Designing an antibody against a PLAT domain-containing protein

The target is a PLAT domain-containing protein from Sphingomonas ginkgonis.

Target sequence: MKLMVEQTGGTARFHVLGTGARDCVASYELEVWSGTGGANRSVQRGQAHLAKGGEPHLLDVALSGAAASRWSAKLHVRTSDGESYDVTRSSS

Starting antibody Fv, numbered sequentially along each chain: VH: QVQLQQSDAELVKPGASVKISCKASGYTYTNYSIHWVKQKPEQGLEWIGYIESANGNTKYNEKFKGKATLTADKSSSTAYMQLNSLTSEDSAVYFCKMFTFFYWGQGTTLTVSS VL: DIVMTQSQKFMSTSLGNRVSVTCKASQNVNSNVAWFQQKPGQSPKTLIYSASERFSGVPDRFTGSGSGTDFTLTINNVQSEDLAEYFCQQSSSFPLTFGGGTKLEIK

Modelled complex:
């Protein structure tokens, strides 16, 4: 899976794309922290069938205003074949 | 796969108006933005503005305020750009694009000719 | 408005070579730069976003680098299908602005 961050002016949008090397089922959790000391936290979860060669748009979420200029994000992925990994991004 | 299908090429007279469409398919969410870009031969790319599909909110390049009007029909997943008071300077290829850098439409050629 | 300058309007190279297309912003845009490829008669295609991240389906031979004001798109092992015009775009502030383009010719 990919976490793509679209930073445009006063908006930060987080896109989760369902890329996979092989057909499997994956569960994912996107955590986004914003505000002073990461005080604001949002969590989005889902499951998807990952097809080899496919790249469906599974999730997007947006921050606006001051939150869009200072944030961190973690995409946690767990696949049906036992793989587990994190993808991290931050505003800096 | 996400696709943006734009309306066919237009040939119009100066002073007329035209409305170009951009239909999104293969995207399951309603909260996306459609950006519009003008390309003239030998002059590169100019950003016109965007519209948010869910709420109809717009942002315009000041250069195109009064020239371009952006609208959207959420039920049909279609964004529109109307160009008014057409002149030869408006002859160009117009692209729609989803979000800042994701998916591009195929382009709509506008020819303004007397 | 932020001006994006691509100082090279034309570049010519041979198959297998490495080429670099440059883009300079008139002020700091952080890493909010995308690169597009436009082949003759086609719509643009996204290559790079966030200065250095490859868009989906883009070959590994395309790489992006830079931050702040100076950005580079590098094409390694140039292929015949790379005959195109290349544009940068900043999204740090509105209006979004594009570089003037760099046309790559393959000998």
């Amino acid at each position: 899976m990919k976490l793509m961050v679209e930073q445009t002016g006063g908006t930060a949008r987080f896109h989760v794309l369902g890329t996979g090397a092989r057909d499997c089922v994956a569960s994912y959790e996107l955590e986004v922290w914003s505000g002073t000391g990461g005080a604001n936290r949002s969590v989005q979860r889902g499951q998807a069938h990952l097809a080899k060669g496919g790249e469906p748009h599974l999730l997007d979420v947006a921050l606006s205003g001051a939150a869009a200029s200072r944030w961190s994000a973690k995409l946690h992925v767990r696949t049906s074949d036992g793989e587990s990994y994190d993808v991290t991004r931050s505003s800096s | 796969q996400v696709q943006l299908q734009q309306s066919d090429a237009e040939l119009v007279k100066p002073g007329a108006s035209v409305k170009i469409s951009c239909k999104a398919s293969g995207y399951t969410y309603t909260n996306y933005s459609i950006h519009w870009v003008k390309q003239k031969p030998e002059q590169g790319l100019e950003w016109i503005g965007y519209i948010e599909s869910a709420n109809g909110n717009t942002k315009y390049n000041e250069k195109f305020k009064g020239k371009a009007t952006l609208t959207a029909d959420k039920s049909s997943s279609t964004a529109y750009m109307q160009l008014n008071s057409l002149t030869s300077e408006d002859s160009a290829v117009y692209f729609c694009k989803m979000f800042t850098f994701f998916y591009w439409g195929q382009g709509t050629t506008l020819t303004v000719s007397s | 408005d932020i001006v994006m300058t691509q100082s090279q309007k034309f570049m010519s190279t041979s198959l297998g070579n490495r080429v670099s297309v440059t883009c300079k912003a008139s002020q700091n845009v952080n890493s909010n730069v995308a690169w597009f490829q436009q082949k003759p008669g086609q719509s643009p295609k996204t290559l790079i976003y966030s200065a250095s991240e490859r868009f989906s389906g883009v070959p590994d031979r395309f790489t992006g680098s830079g931050s702040g004001t100076d950005f580079t798109l590098t094409i390694n092992n140039v292929q015949s299908e790379d005959l195109a015009e290349y544009f940068c775009q900043q999204s740090s502030s509105f209006p979004l602005t594009f570089g003037g383009g760099t046309k790559l010719e393959i000998k």

Every structure and binding effect described here is computed, and none has been measured.

What happens when the first step combines heavy-chain F101L with light-chain S91R?

Prediction: Computed binding goes down sharply. In the starting template, heavy-chain F101 rests against target E6, while light-chain S91 hydrogen-bonds to the backbone of target Q7 and G9 and touches T8. The variant has no reliable pose. Leucine offers less surface than phenylalanine, and arginine may crowd a site suited to serine, but either swap could be responsible.

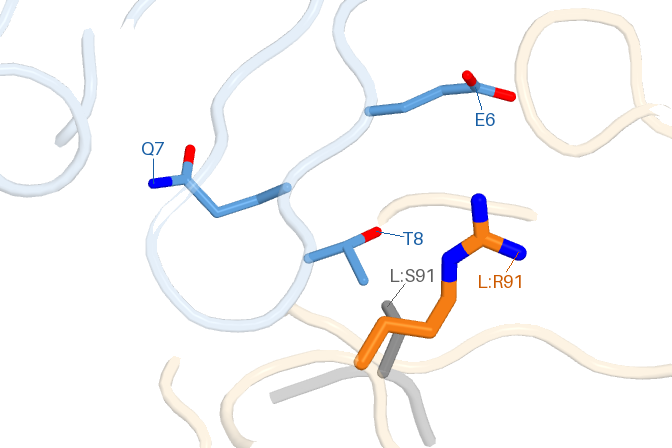
Light-chain S91R beside target E6, Q7 and T8, with the old side chain gray, the new one orange and target residues blue. Here and below, any dashes link polar atoms that lie close in one sampled model; the description keeps to bonds found in a majority of the models.

How does the template respond to heavy-chain F102L and Y103H?

Prediction: The pair is predicted to be very damaging. These CDR-H3 neighbours both contact target H57: F102 also lies against target M4 and H15, and Y103 supplies a hydrogen bond. The variant cannot be placed with confidence, perhaps because the smaller side chains cover this patch poorly.

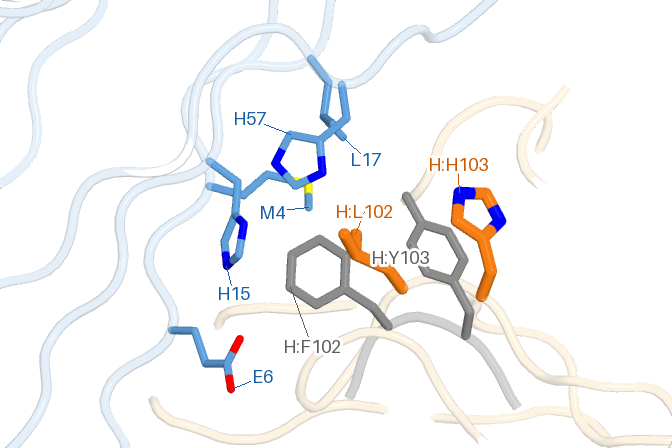
Heavy-chain F102L and Y103H with target M4, E6, H15, L17 and H57.

What about arginine in two places, heavy-chain Y103R and light-chain F55R?

Prediction: This variant badly underperforms in silico. The original rings sit against target H57 and M4, respectively. No dependable pose emerges, but a charged arginine is plausibly a poor partner for the nonpolar methionine.

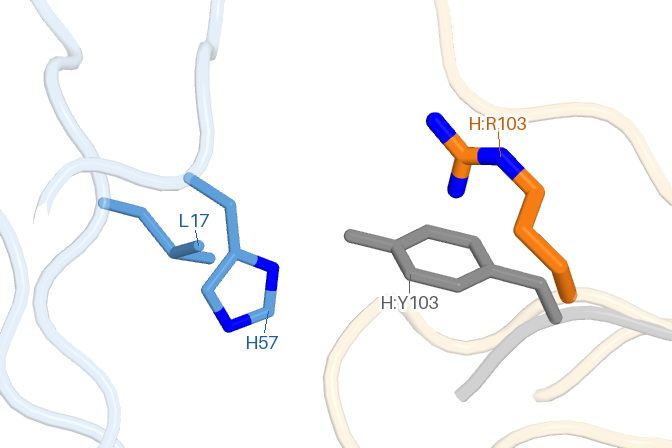
Heavy-chain Y103R, laid onto the template's pose, with target L17 and H57.

Where do heavy-chain Y27H and A54R take the design?

Prediction: It outperforms the template in silico. Heavy-chain Y27 touches target H57 and hydrogen-bonds to D60, whereas H27 holds no steady contact. Neither does heavy-chain position 54, before or after. CDR-H1 engages differently: its T28 now bonds to the backbone of target H57, and its Y29 trades target L58 and L59 for H57. That rearrangement may help, though neither swap can be credited alone. Both enter the template.

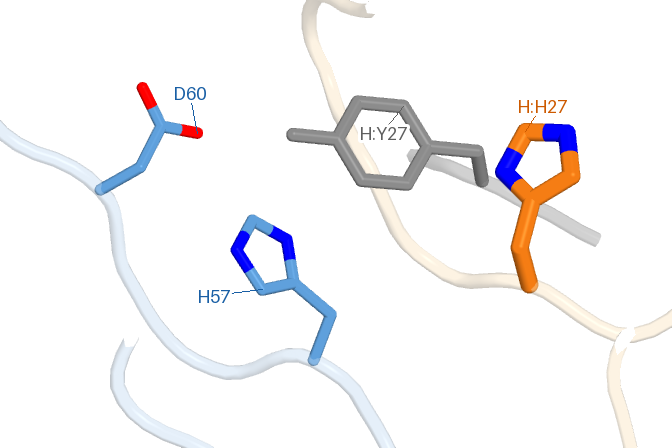
Heavy-chain Y27H near target H57 and D60.

What follows from heavy-chain F99D with light-chain S91G?

Prediction: These swaps are predicted to be severely harmful, and they leave the pose uncertain. Heavy-chain F99 spans target E6, R13 and H15, so aspartate could bring a negative charge close to E6. Glycine removes the light-chain hydroxyl that can bond to the backbone of target Q7.

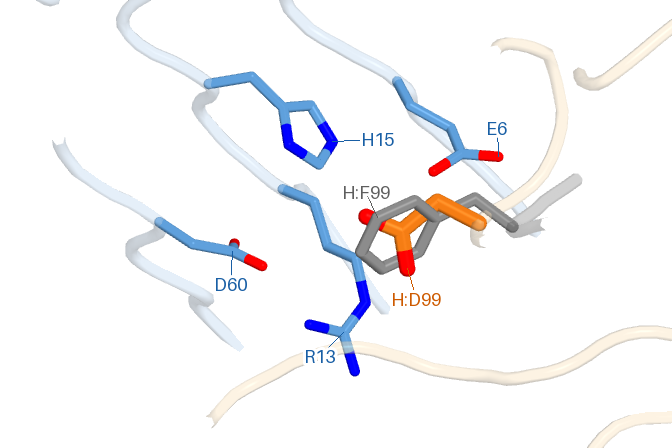
Heavy-chain F99D with target E6, R13, H15 and D60.

How do the aromatic swaps heavy-chain T100Y and light-chain S56F fare?

Prediction: Computed binding goes down. Heavy-chain Y100 keeps a backbone bond to target E6 and lies against E6 and T8, but lacks threonine's side-chain bonds to them. Light-chain F56 gives up serine's bonds to target K2 and E55 for packing against K2, M4, L17, T19 and E55. Light-chain F94 also loses target T8. The added surface apparently does not repay the lost hydrogen bonds.

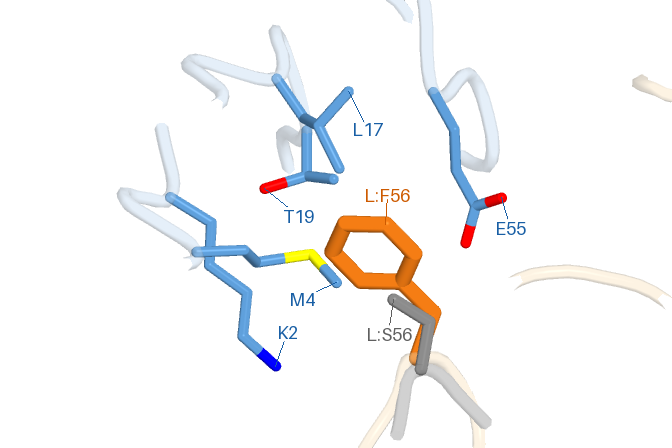
Light-chain S56F among target K2, M4, L17, T19 and E55.

What is the effect of heavy-chain I34M and F99N?

Prediction: Together they are predicted to be advantageous. Heavy-chain position 34 has no lasting target contact in either form. N99 keeps the contact with target E6 but drops R13 and H15. Heavy-chain F102 gains E6, while light-chain N32 loosens from target Q7. A smaller, neutral residue at 99 may let CDR-H3 settle around E6, though M34 could contribute from within the fold. Both swaps are carried forward.

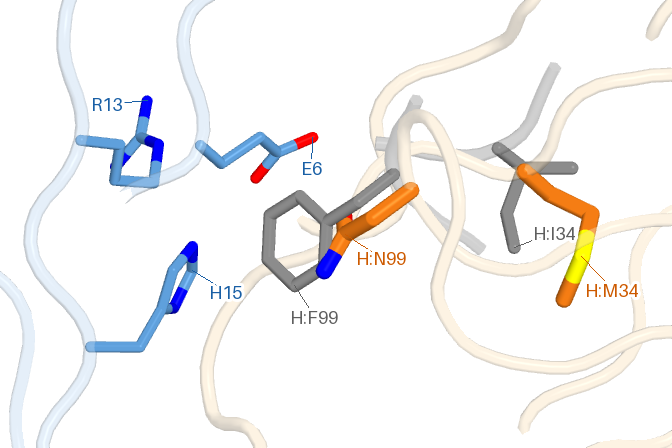
Heavy-chain F99N and I34M with target E6, R13 and H15.

Suppose the next step makes heavy-chain N99F and light-chain S93V?

Prediction: The result underperforms in silico. Phenylalanine regains target R13 and H15, but heavy-chain T100 stops packing against target T8 and heavy-chain F102 loses E6. Light-chain position 93 makes no steady contact either way. This supports the idea that a ring at 99 hinders its neighbours, although the valine may share the blame.

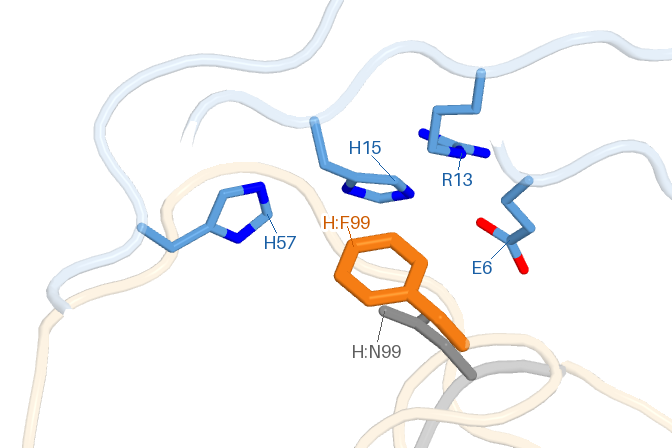
Heavy-chain N99F with target E6, R13, H15 and H57.

What if heavy-chain Y29G and T100S trim two side chains?

Prediction: Computed binding falls steeply. Glycine only grazes target H57, where tyrosine had rested. Serine preserves threonine's hydrogen bonds to target E6 and T8 but no longer packs against E6. Heavy-chain F102 loses E6 too, and the salt bridge from light-chain E53 to target R89 disappears. New contacts from heavy-chain H27 to target P56 and H57 do not compensate. The missing ring, the missing methyl group or both may matter.

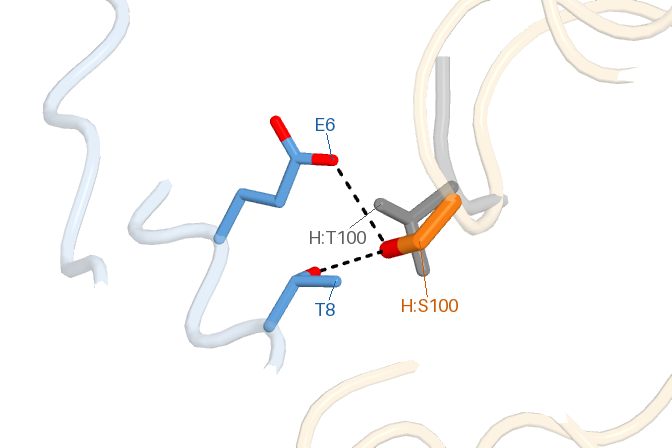
Heavy-chain T100S beside target E6 and T8.

How does heavy-chain F102N perform alongside light-chain Y49F?

Prediction: The combination is predicted to be highly damaging, with no trustworthy pose. Heavy-chain F102 covers target M4, E6 and H15, a span that small, polar asparagine is unlikely to fill. Light-chain Y49 also meets M4 and keeps its ring, making it the less obvious suspect.

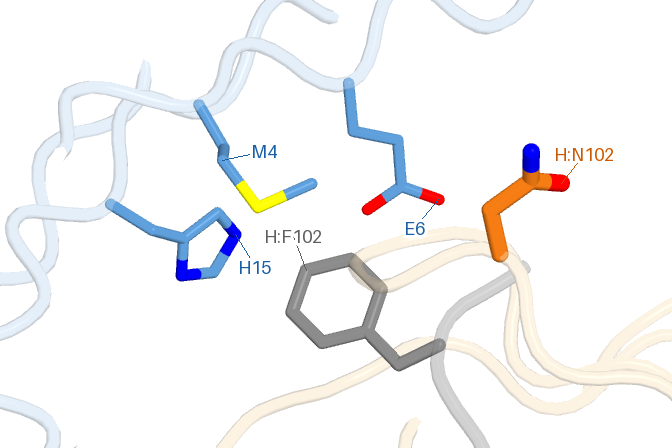
Heavy-chain F102N with target M4, E6 and H15.

What comes of light-chain N32G and S56Y?

Prediction: The design underperforms by a wide margin in silico. Glycine removes a faint contact with target Q7. Tyrosine reaches target L17 but forfeits serine's bonds to K2 and E55. Heavy-chain Y103, by now bonded to target E55, loses that link, although heavy-chain N31 gains one to target D60. As with phenylalanine, a ring at light-chain 56 seems to cost useful polar contacts.

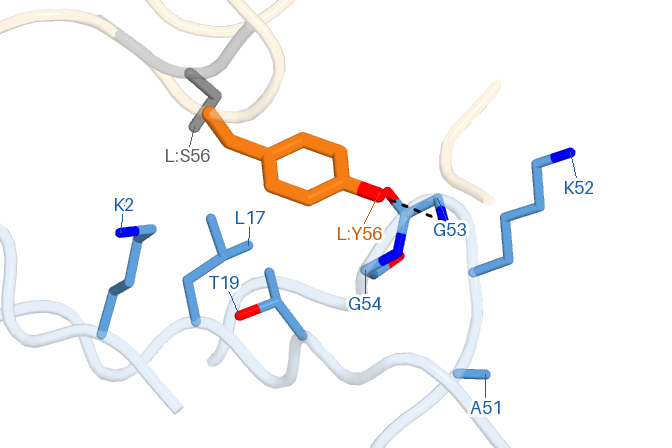
Light-chain S56Y with target K2, L17, T19, A51, K52, G53 and G54.

And heavy-chain F101L paired with light-chain F55T?

Prediction: A large drop in computed binding follows. Both phenylalanines press on target M4 in the template, and heavy-chain F101 also meets E6. The variant's placement is unresolved, but shrinking both probably leaves the methionine poorly enclosed.

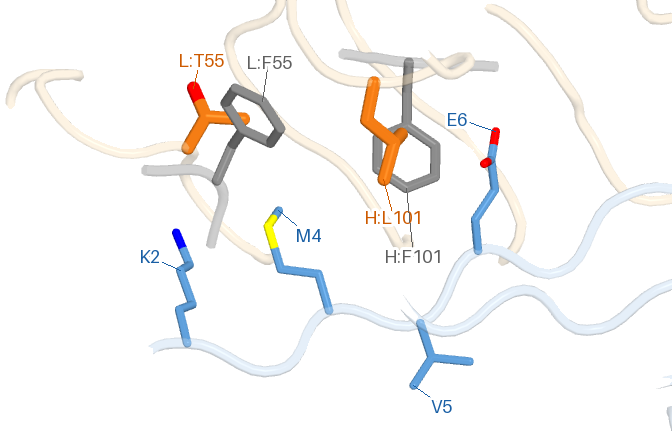
Heavy-chain F101L and light-chain F55T with target K2, M4, V5 and E6.

What do light-chain S50R and S91G do?

Prediction: They are predicted to be very harmful, and no convincing pose is found. The serines hydrogen-bond to the target backbone, S50 at V5 and S91 at Q7 and G9. Such close approaches probably suit a short hydroxyl side chain, which neither arginine nor glycine provides.

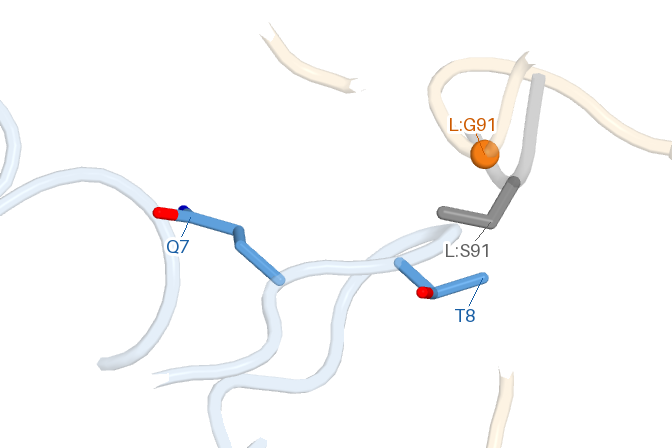
Light-chain S91G beside target Q7 and T8.

How does a step with heavy-chain Y103F and light-chain S56D turn out?

Prediction: Computed binding goes far down. Both original residues hydrogen-bond to target E55. Without its hydroxyl, heavy-chain F103 has no stable target contact. Light-chain D56 forms a salt bridge with target K2 but sits near the like charge of E55. Repulsion and lost bonds probably outweigh that attraction.

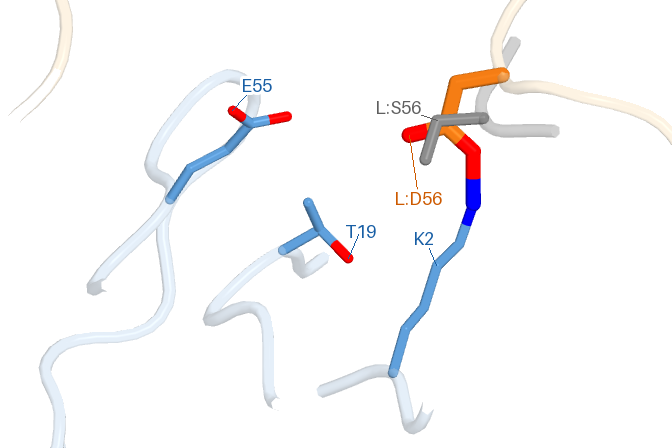
Light-chain S56D with target K2, T19 and E55.

What happens with heavy-chain F102S and light-chain N32Q?

Prediction: This pair is predicted to be strongly damaging and yields no reliable pose. Light-chain N32 merely brushes target Q7, so losing the heavy-chain ring over target M4, E6 and H15 is the likelier cause. Leucine and asparagine at 102 also fare poorly, though always with a second swap.

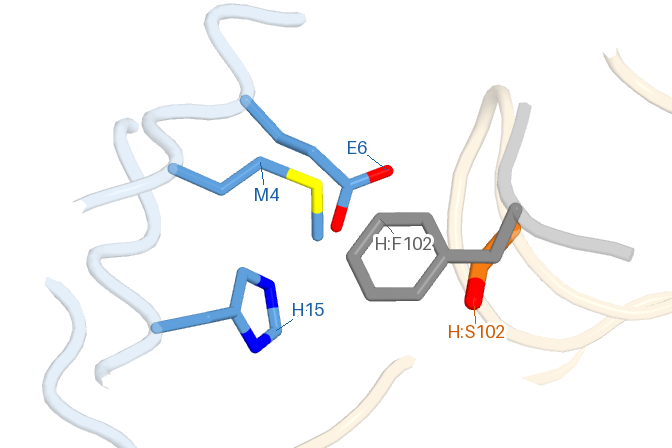
Heavy-chain F102S with target M4, E6 and H15.

The best design overall carries heavy-chain Y27H, I34M, A54R and F99N, with the light chain unchanged. It far outperforms the start in silico, and its modelled interface is moderately confident.

Final sequence: VH: QVQLQQSDAELVKPGASVKISCKASGHTYTNYSMHWVKQKPEQGLEWIGYIESRNGNTKYNEKFKGKATLTADKSSSTAYMQLNSLTSEDSAVYFCKMNTFFYWGQGTTLTVSS VL: DIVMTQSQKFMSTSLGNRVSVTCKASQNVNSNVAWFQQKPGQSPKTLIYSASERFSGVPDRFTGSGSGTDFTLTINNVQSEDLAEYFCQQSSSFPLTFGGGTKLEIK

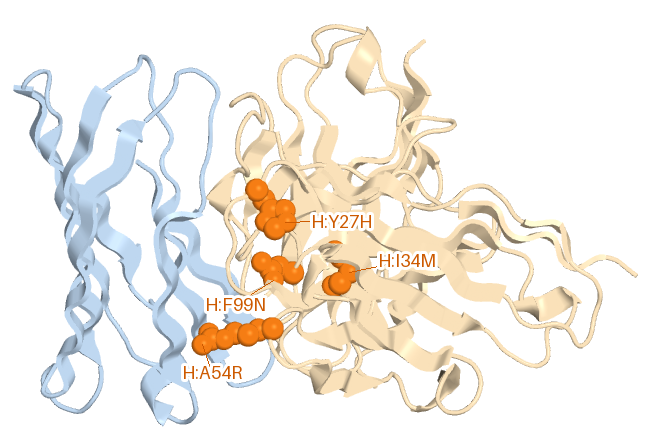
The whole final complex, with the target pale blue, the antibody pale orange and side chains that differ from the start as orange spheres.

What does this target want from a binder? Every step pairs two swaps, so preferences at single positions remain inferences. The predictions favor aromatic rings around target M4, from heavy-chain F101 and F102 and light-chain Y49 and F55. At target E6 and T8, they favor heavy-chain T100, which both bonds and packs, next to a small, neutral N99.

They also favor serines at light-chain 50 and 91 for the target backbone, and hydroxyls at light-chain 56 and heavy-chain 103 for target E55. The best model keeps heavy-chain T28 and Y29 at target H57, and acidic light-chain E53 opposite target R89. The predictions argue against shrinking the central rings, replacing the bonding serines with bulky residues or glycine, and placing negative charge beside target E6 or E55.